Mutations in a minibinder designed against a bacterial Fic family protein

The target was a bacterial protein of the Fic family, or possibly one domain of it. The site lay mostly on helices, with a few loop residues, and mixed nonpolar side chains with polar and charged ones.

Target sequence: MKELKIFYFDLPHAIQVHDMIIEISGGMPGYDADKVRMLESTLAHIQNDLYYPTFLDKIAHLLYSINKSHAFFDGNKRSSLALSAYLLQINGYDYCITDFILRMENIVVWVADNKIEKDLLKDIIEDIIMEQERESVQLALIHALSLKCDT

Starting binder, 63 residues: MTFEEFLKELPPEQGERLREFLERYFSPEEIEELFQEAAERGGEKFIILYMIIKAAGRYLFRR

The two are predicted to dock like this:
Amino acid sequence: MKELKIFYFDLPHAIQVHDMIIEISGGMPGYDADKVRMLESTLAHIQNDLYYPTFLDKIAHLLYSINKSHAFFDGNKRSSLALSAYLLQINGYDYCITDFILRMENIVVWVADNKIEKDLLKDIIEDIIMEQERESVQLALIHALSLKCDT
Amino acid sequence: MTFEEFLKELPPEQGERLREFLERYFSPEEIEELFQEAAERGGEKFIILYMIIKAAGRYLFRR
């Protein structure tokens, strides 16, 4: 799959989306000024096709970065999910938004807990976008969560 | 349940802020359709997140 044009959002809009999430669902509002500049840098950096050649590379890095950066005082897991889903929405992946939110709800917790690394995260997102369930990815997830597959 | 009934289960101020945000970008009929799709699939937190994302998608591309 090649991408002819990828659409992006900027930091002010990311903060607006985050703020609505916090107002509705709770948590401490606001952000760390230095860390939010890192988010702004991430939003710019994913636009560089030399480092992030595919949409998958871009969205996985975005989710991972928001999840790990602690730029917001609260809701970083929720915002990593929401802003990644928003990137899908504006790039014509509307068909999988519901499945993405539902399947990624626990994944973002496990990324924050260092149980899922970025390569596995990318594979999981790929399966959602391609509407597939590769056994190798499911097995890798089981292993990451249990250190051993019991099944 | 309807979207209006769902809003009554939220704190009034938060429900009104959600309604005002969504109504900038969707008709009442569109809001109800999005809500019904979301409510069939998940609970309160999913519904709120889904609807915010849909509204935000329209917001970014308005100039």
């Amino acid at each position: 799959m090649k991408e002819l044009k990828i659409f992006y959002f900027d930091l002010p809009h990311a903060i607006q989306v985050h703020d609505m999430i916090i107002e509705i669902s709770g948590g401490m509002p606001g952000y760390d000024a230095d860390k939010v500049r890192m988010l702004e840098s991430t939003l710019a950096h994913i636009q560089n096709d030399l480092y992030y050649p595919t949409f998958l590379d871009k969205i996985a890095h975005l989710l991972y970065s928001i999840n790990k950066s602690h730029a917001f005082f609260d809701g970083n897991k929720r915002s990593s999910l929401a802003l990644s889903a928003y990137l899908l929405q504006i790039n014509g992946y509307d068909y999988c938004i519901t499945d993405f939110i539902l399947r990624m709800e626990n994944i973002v917790v496990w990324v924050a807990d260092n149980k899922i690394e970025k390569d596995l995260l990318k594979d999981i997102i790929e399966d959602i976008i391609m509407e597939q369930e590769r056994e190798s990815v499911q097995l890798a997830l089981i292993h990451a969560l249990s250190l051993k597959c019991d099944t | 349940m309807t979207f209006e009934e769902f809003l009554k289960e939220l704190p009034p101020e938060q429900g009104e802020r959600l309604r005002e945000f969504l109504e900038r970008y969707f008709s009442p009929e569109e809001i109800e359709e999005l809500f019904q799709e979301a409510a069939e699939r998940g609970g309160e937190k999913f519904i709120i997140l889904y609807m915010i994302i849909k509204a935000a998608g329209r917001y970014l591309f308005r100039r």

All structures and outcomes were computed, and none was checked by experiment. Each mutant was made from and compared with the parent, the best design up to that point. Mutated residues belong to the binder, and the residues they touched belong to the target.

Mutant 1 combined R17->F, F46->L and L60->V. R17 had formed a salt bridge with E23, F46 had rested on T98, I101 and L102, and L60 on H13, Y86 and I90. With these mutations, predicted binding was essentially unchanged. F17 still touched E23, L46 kept all three partners, and V60 reached only Y86. Neither the salt bridge nor the ring at 46 seemed essential.

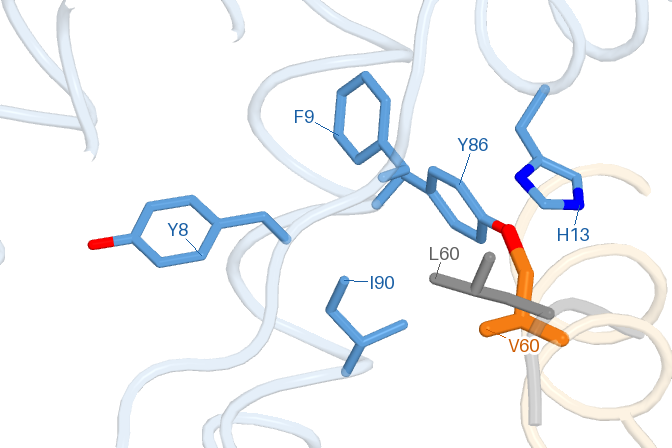
L60->V near target H13, Y86 and I90, with the old side chain gray, the new one orange and target residues blue. Dashes in these pictures mark polar contacts in a single prediction; the discussion ignores those that don't recur across predictions.

Mutant 2 carried Q14->F and L18->E in helix 2. Both old residues had touched I24, and Q14 had also hydrogen-bonded to the E23 backbone. The pair greatly weakened the modelled interaction. No reliable pose emerged. A carboxylate against nonpolar I24 was a plausible cause, as was the bulky ring at 14.

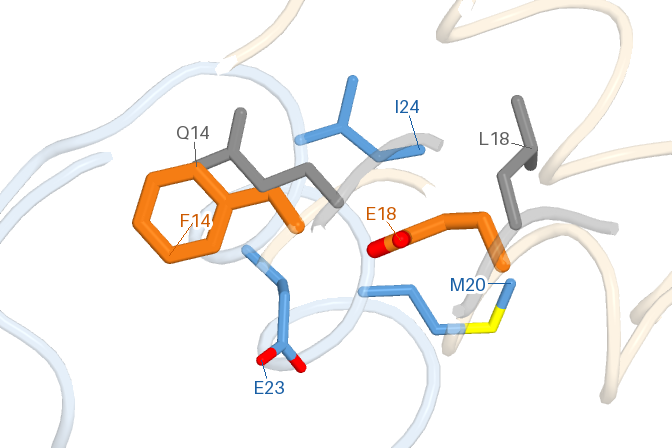
Q14->F and L18->E beside target M20, E23 and I24.

Mutant 3 carried R41->L, I48->L and Y59->W. R41 had touched T98, I48 had touched I24, and Y59 had lain against H13 and hydrogen-bonded to Q16. These mutations were predicted to weaken binding. L41 added I101 and L102, and L48 added S25, but W59 lost the hydrogen bond. The extra packing may not have repaid the loss of polar groups.

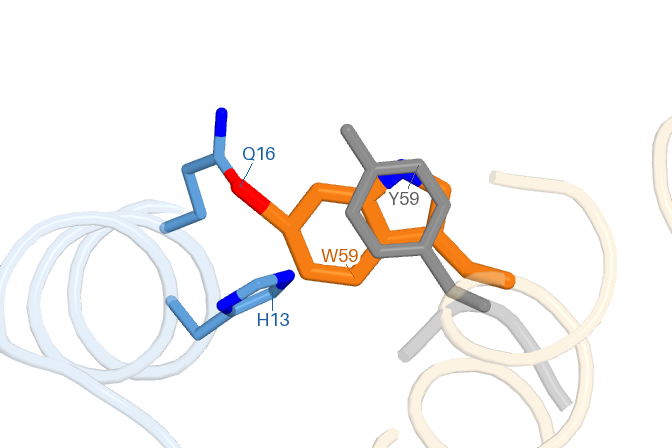
Y59->W with target H13 and Q16.

Mutant 4 combined R17->L, R41->L and A56->S, at residues that had contacted E23, T98 and Y86, respectively. The computed result was impaired binding. L17 stayed on E23 without a salt bridge, L41 shifted to L102, and S56 lost both the packing and the backbone hydrogen bond to Y86. Serine may have suited this largely nonpolar spot poorly, although R41->L was common to this mutant and the previous one.

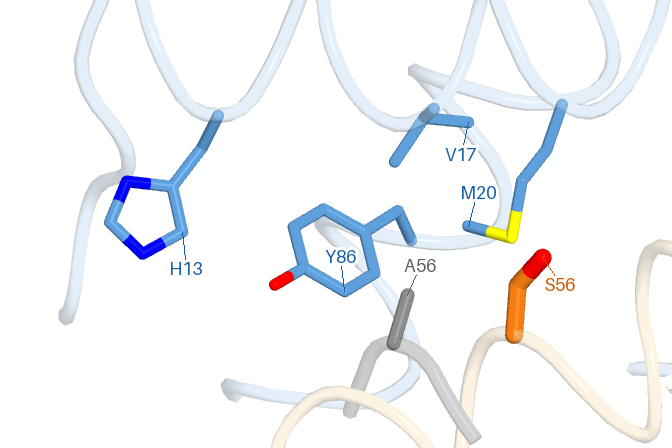
A56->S among target H13, V17, M20 and Y86.

Mutant 5 carried Q14->Y, R17->N and I53->W. Q14 and R17 had engaged E23, while I53 in helix 4 had sat against A82, A85 and I101. The modelled interaction became far weaker. The binder could not be placed with confidence. Tryptophan was probably too large where the helices approached closely, though the other mutations may have contributed.

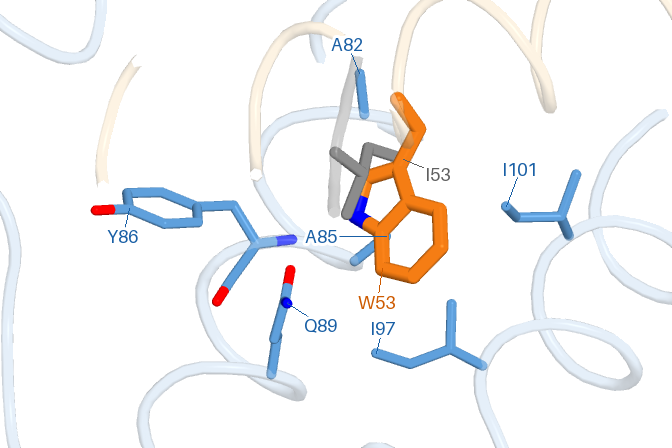
I53->W facing target A82, A85 and I101.

Mutant 6 paired F21->Y with K54->M. F21 had lain on M20, and K54 had made a hydrogen bond to Q89 and a salt bridge to D94. The pair left predicted binding about as it was. Y21 stayed on M20, and M54 lay against Q89 and I97, perhaps offsetting the lost polar bonds.

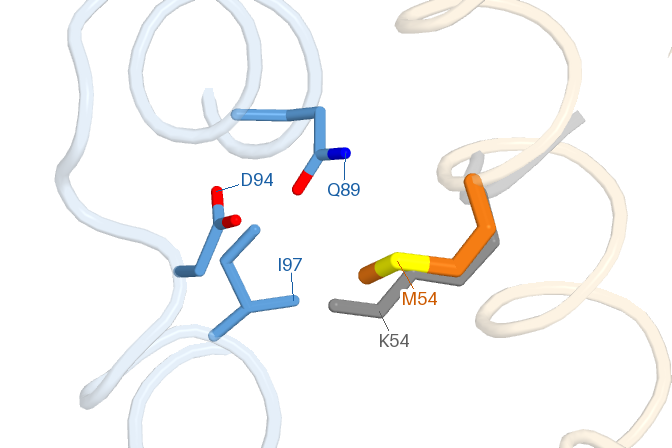
K54->M with target Q89, D94 and I97.

Mutant 7 carried L49->E and I52->K in helix 4. L49 had nestled against I21, L81 and A82, and I52 against M20 and I21. With these in place, predicted binding was severely impaired. No dependable pose was found, most likely because charges were costly to bury on this hydrophobic surface.

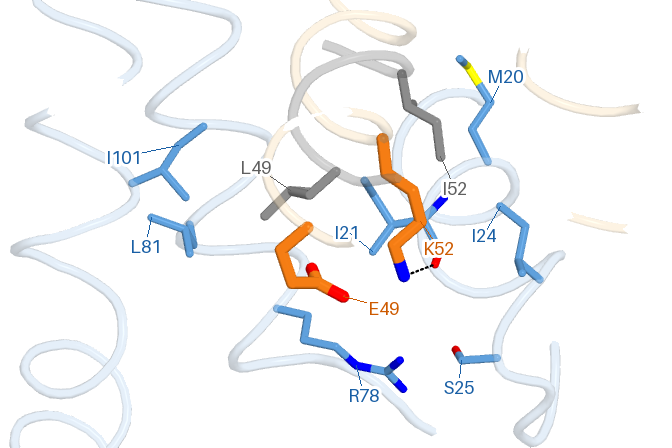
L49->E and I52->K near target M20, I21, I24 and L81.

Mutant 8 combined Q14->K and K54->L. Q14 had contacted E23 and I24, and K54 had bonded to Q89 and D94. The modelled interaction weakened. K14 touched only I24, and L54 scarcely reached Q89. Polar bonds were lost at both positions, apparently without the replacement packing that methionine had offered at 54.

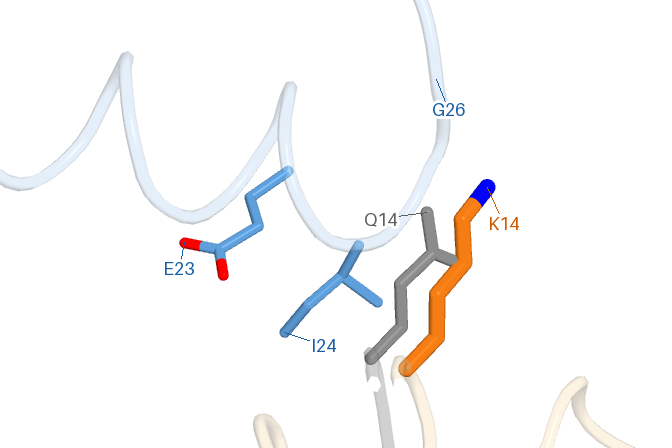
Q14->K beside target E23, I24 and G26.

Mutant 9 carried F46->V and I53->V in helix 4. F46 had covered T98, I101 and L102, and I53 had met A82, A85 and I101. These mutations were predicted to strengthen binding, and the mutant became the parent. V46 kept I101 and L102. V53 kept both alanines, exchanged I101 for I97 and gained a backbone hydrogen bond to Q89. Binder R17 now bonded to the backbone of E23 and I24, and binder R24 formed a salt bridge with E23. The smaller side chains may have let the binder seat better.

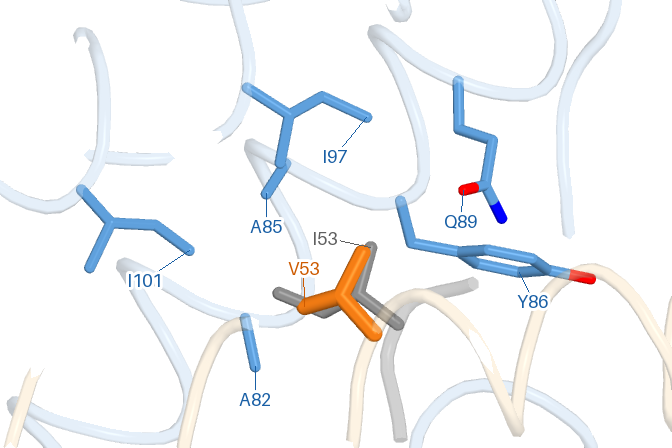
I53->V among target A82, A85, Q89, I97 and I101.

Mutant 10 combined L18->F, E37->R and A56->E. L18 had touched I24, E37 had grazed T98, and A56 had rested on Y86. The computed outcome was poorer binding. F18 and R37 kept the old contacts, while E56 hydrogen-bonded to Q16 and pressed on V17 and Y86. Binder R24 lost its salt bridge. The new hydrogen bond may not have paid for placing a charge beside nonpolar residues.

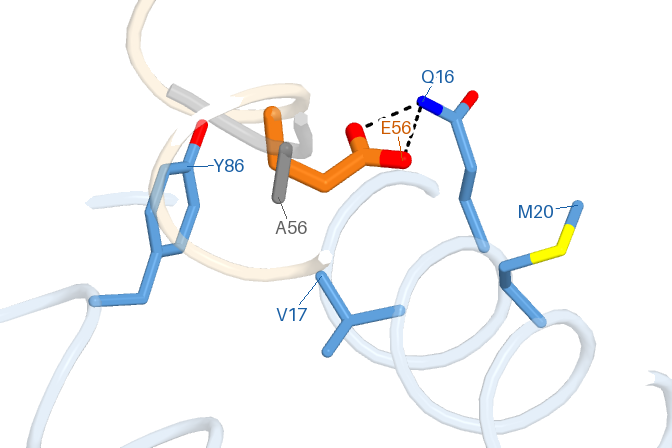
A56->E with target Q16, V17, M20 and Y86.

Mutant 11 carried R41->K, G57->Y and L60->R. R41 had touched T98, G57 had hardly reached Y86 and Q89, and L60 had lain on H13, Q16 and Y86. The modelled interaction strengthened, and all three mutations passed into the new parent. K41 kept T98, R60 made only glancing contacts, and Y57 spread over Y86, Q89 and I90. Filling the space beside glycine was a likely benefit, but it was not tested alone.

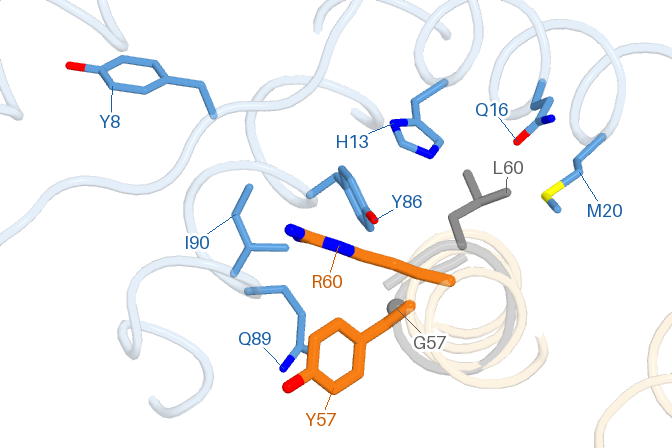
G57->Y and L60->R near target Y8, Y86, Q89 and I90.

Mutant 12 combined Q14->Y, A56->D and Y57->F. Q14 had touched I24, A56 had met M20 and Y86, and Y57 had covered Y86, Q89 and I90. Predicted binding fell sharply. F57 kept the same partners, Y14 added S25, and D56 hydrogen-bonded to H13 while lying against V17 and Y86. Partial burial of aspartate would fit the earlier polar substitutions at 56, but a ring at 14 had also accompanied large losses before.

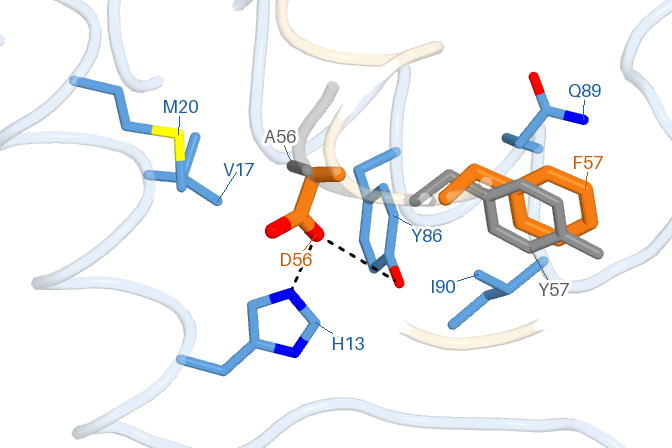
A56->D and Y57->F with target H13, V17, Y86, Q89 and I90.

Mutant 13 carried V46->I, I52->L and K54->V. V46 had touched I101 and L102, I52 had touched M20, I21 and I24, and K54 had hydrogen-bonded to Q89. With these mutations, predicted binding was greatly impaired. No trustworthy pose remained, so contacts could not explain the loss. Position 46 had accepted larger residues, which cast more suspicion on the altered shape at 52 or the short side chain at 54.

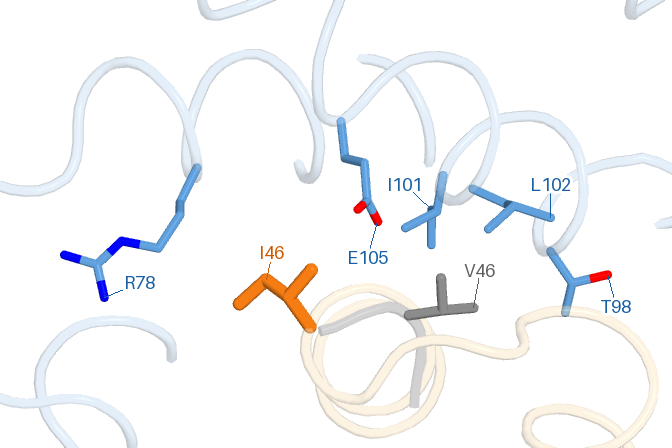
V46->I laid onto the parent's pose, near target T98, I101 and L102.

Mutant 14 combined R17->Y, R24->K and Y50->M. R17 had bonded to the backbone of target E23 and I24, R24 had paired with E23, and Y50 had lain on I97 and T98. The modelled interaction weakened greatly. Y17 only brushed E23, K24 had no lasting contact, and M50 traded I97 for I101. Losing both arginines together may have loosened helix 2, although position 17 had tolerated phenylalanine in the starting design.

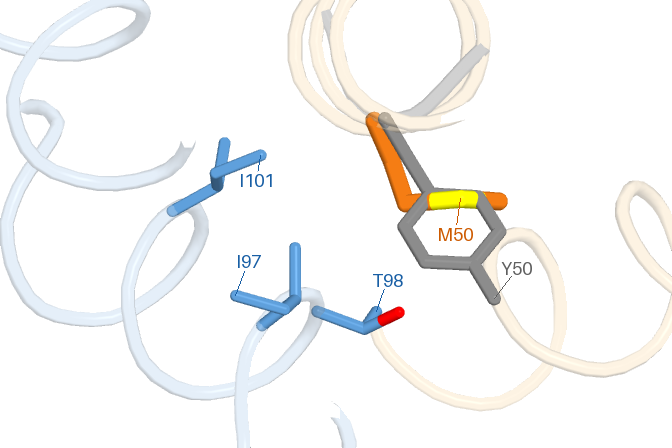
Y50->M with target I97, T98 and I101.

Mutant 15 paired I48->M with K54->M. I48 had skimmed I24, and K54 had hydrogen-bonded to Q89. The pair was predicted to weaken binding. M48 settled on I24, while binder Q14 lost contact with it. M54 touched Q89 without the hydrogen bond or the I97 contact seen in mutant 6, which may explain the different result.

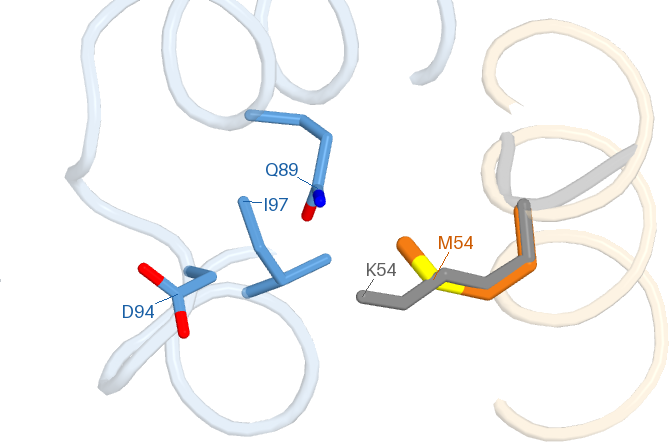
K54->M near target Q89, D94 and I97.

Mutant 16 carried F21->L, Y59->D and F61->L. F21 had lain on M20 and I24, Y59 had rested on Q16, and F61 had lacked a stable contact. Predicted binding improved, and this mutant became the parent. L21 kept both partners, D59 hydrogen-bonded to Q16, and L61 remained uninvolved, while binder R60 gained packing on I90. Aspartate plausibly suited the glutamine amide, but the gain could not be assigned to one mutation.

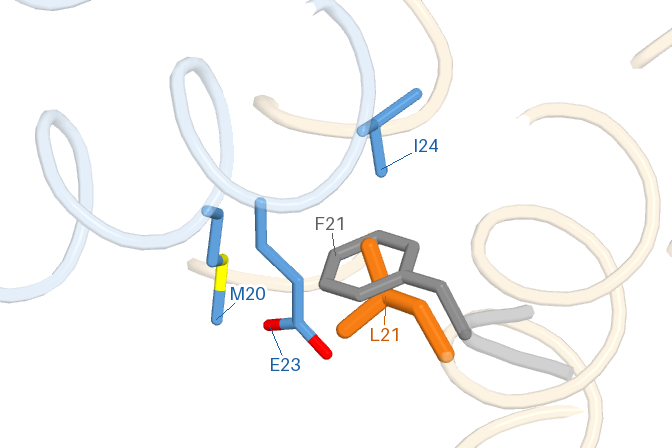
F21->L against target M20, E23 and I24.

Mutant 17 combined Q14->V and K45->N. Q14 had touched I24 and hydrogen-bonded to its backbone, and K45 had only just reached E105. The modelled interaction was about as strong as before. V14 largely withdrew from I24, while N45 hydrogen-bonded to E105. The changes may have cancelled, or both may have mattered little.

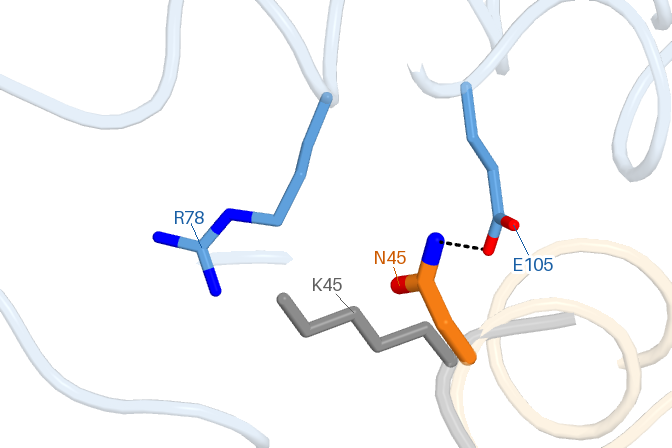
K45->N with target R78 and E105.

Mutant 18 carried Q14->E, E16->R and K45->R. Q14 had bonded to I24, E16 had made no persistent contact, and K45 had grazed E105. These mutations left predicted binding much the same. E14 touched I24 and S25 without the hydrogen bond, R16 stayed clear of the target, and R45 lay against E105. These positions were probably exposed enough to accommodate the charges.

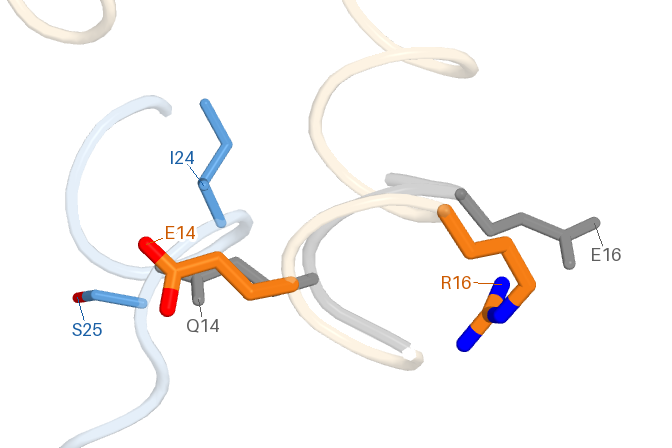
Q14->E and E16->R near target I24 and S25.

The best design overall was mutant 16, which had a confidently modelled interface and was predicted to bind far better than the start. It carried F21->L, R41->K, F46->V, I53->V, G57->Y, Y59->D, L60->R and F61->L.

Final binder: MTFEEFLKELPPEQGERLRELLERYFSPEEIEELFQEAAEKGGEKVIILYMIVKAAYRDRLRR

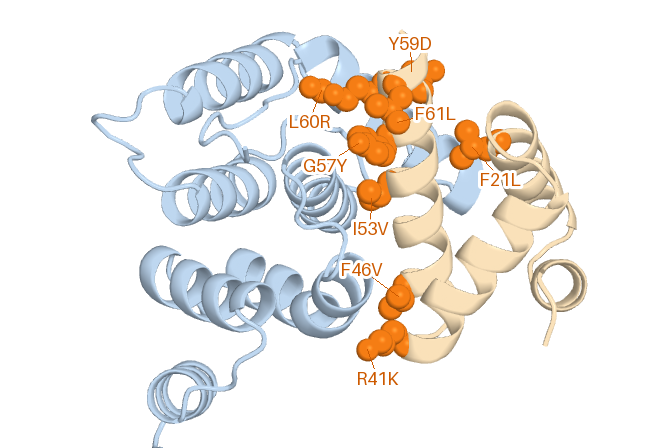
The final complex, with the target pale blue, the binder pale orange and side chains that differ from the start as orange spheres.

The predictions favored an interface carried by nonpolar side chains on binder helix 4: L49 and I52 against target M20, I21, I24 and L81, compact V46 against I101 and L102, and V53 against A82 and A85. Small A56 suited Y86, while Y50 covered I97 and T98, and Y57 covered Q89 and I90. From helix 2, L18 and L21 completed the packing around target M20 and I24. At the rim, the preferred design had polar side chains, with binder R17 at E23, K41 at T98, K54 at Q89, D59 at Q16 and R60 at the Y8 backbone.

The predictions disfavored mutants with charges at binder positions 18, 49 or 52, tryptophan at 53, polar residues at 56, aromatic rings at 14, leucine at 41, or leucine or valine at 54. Because mutations always came in groups, each of these preferences remained an inference.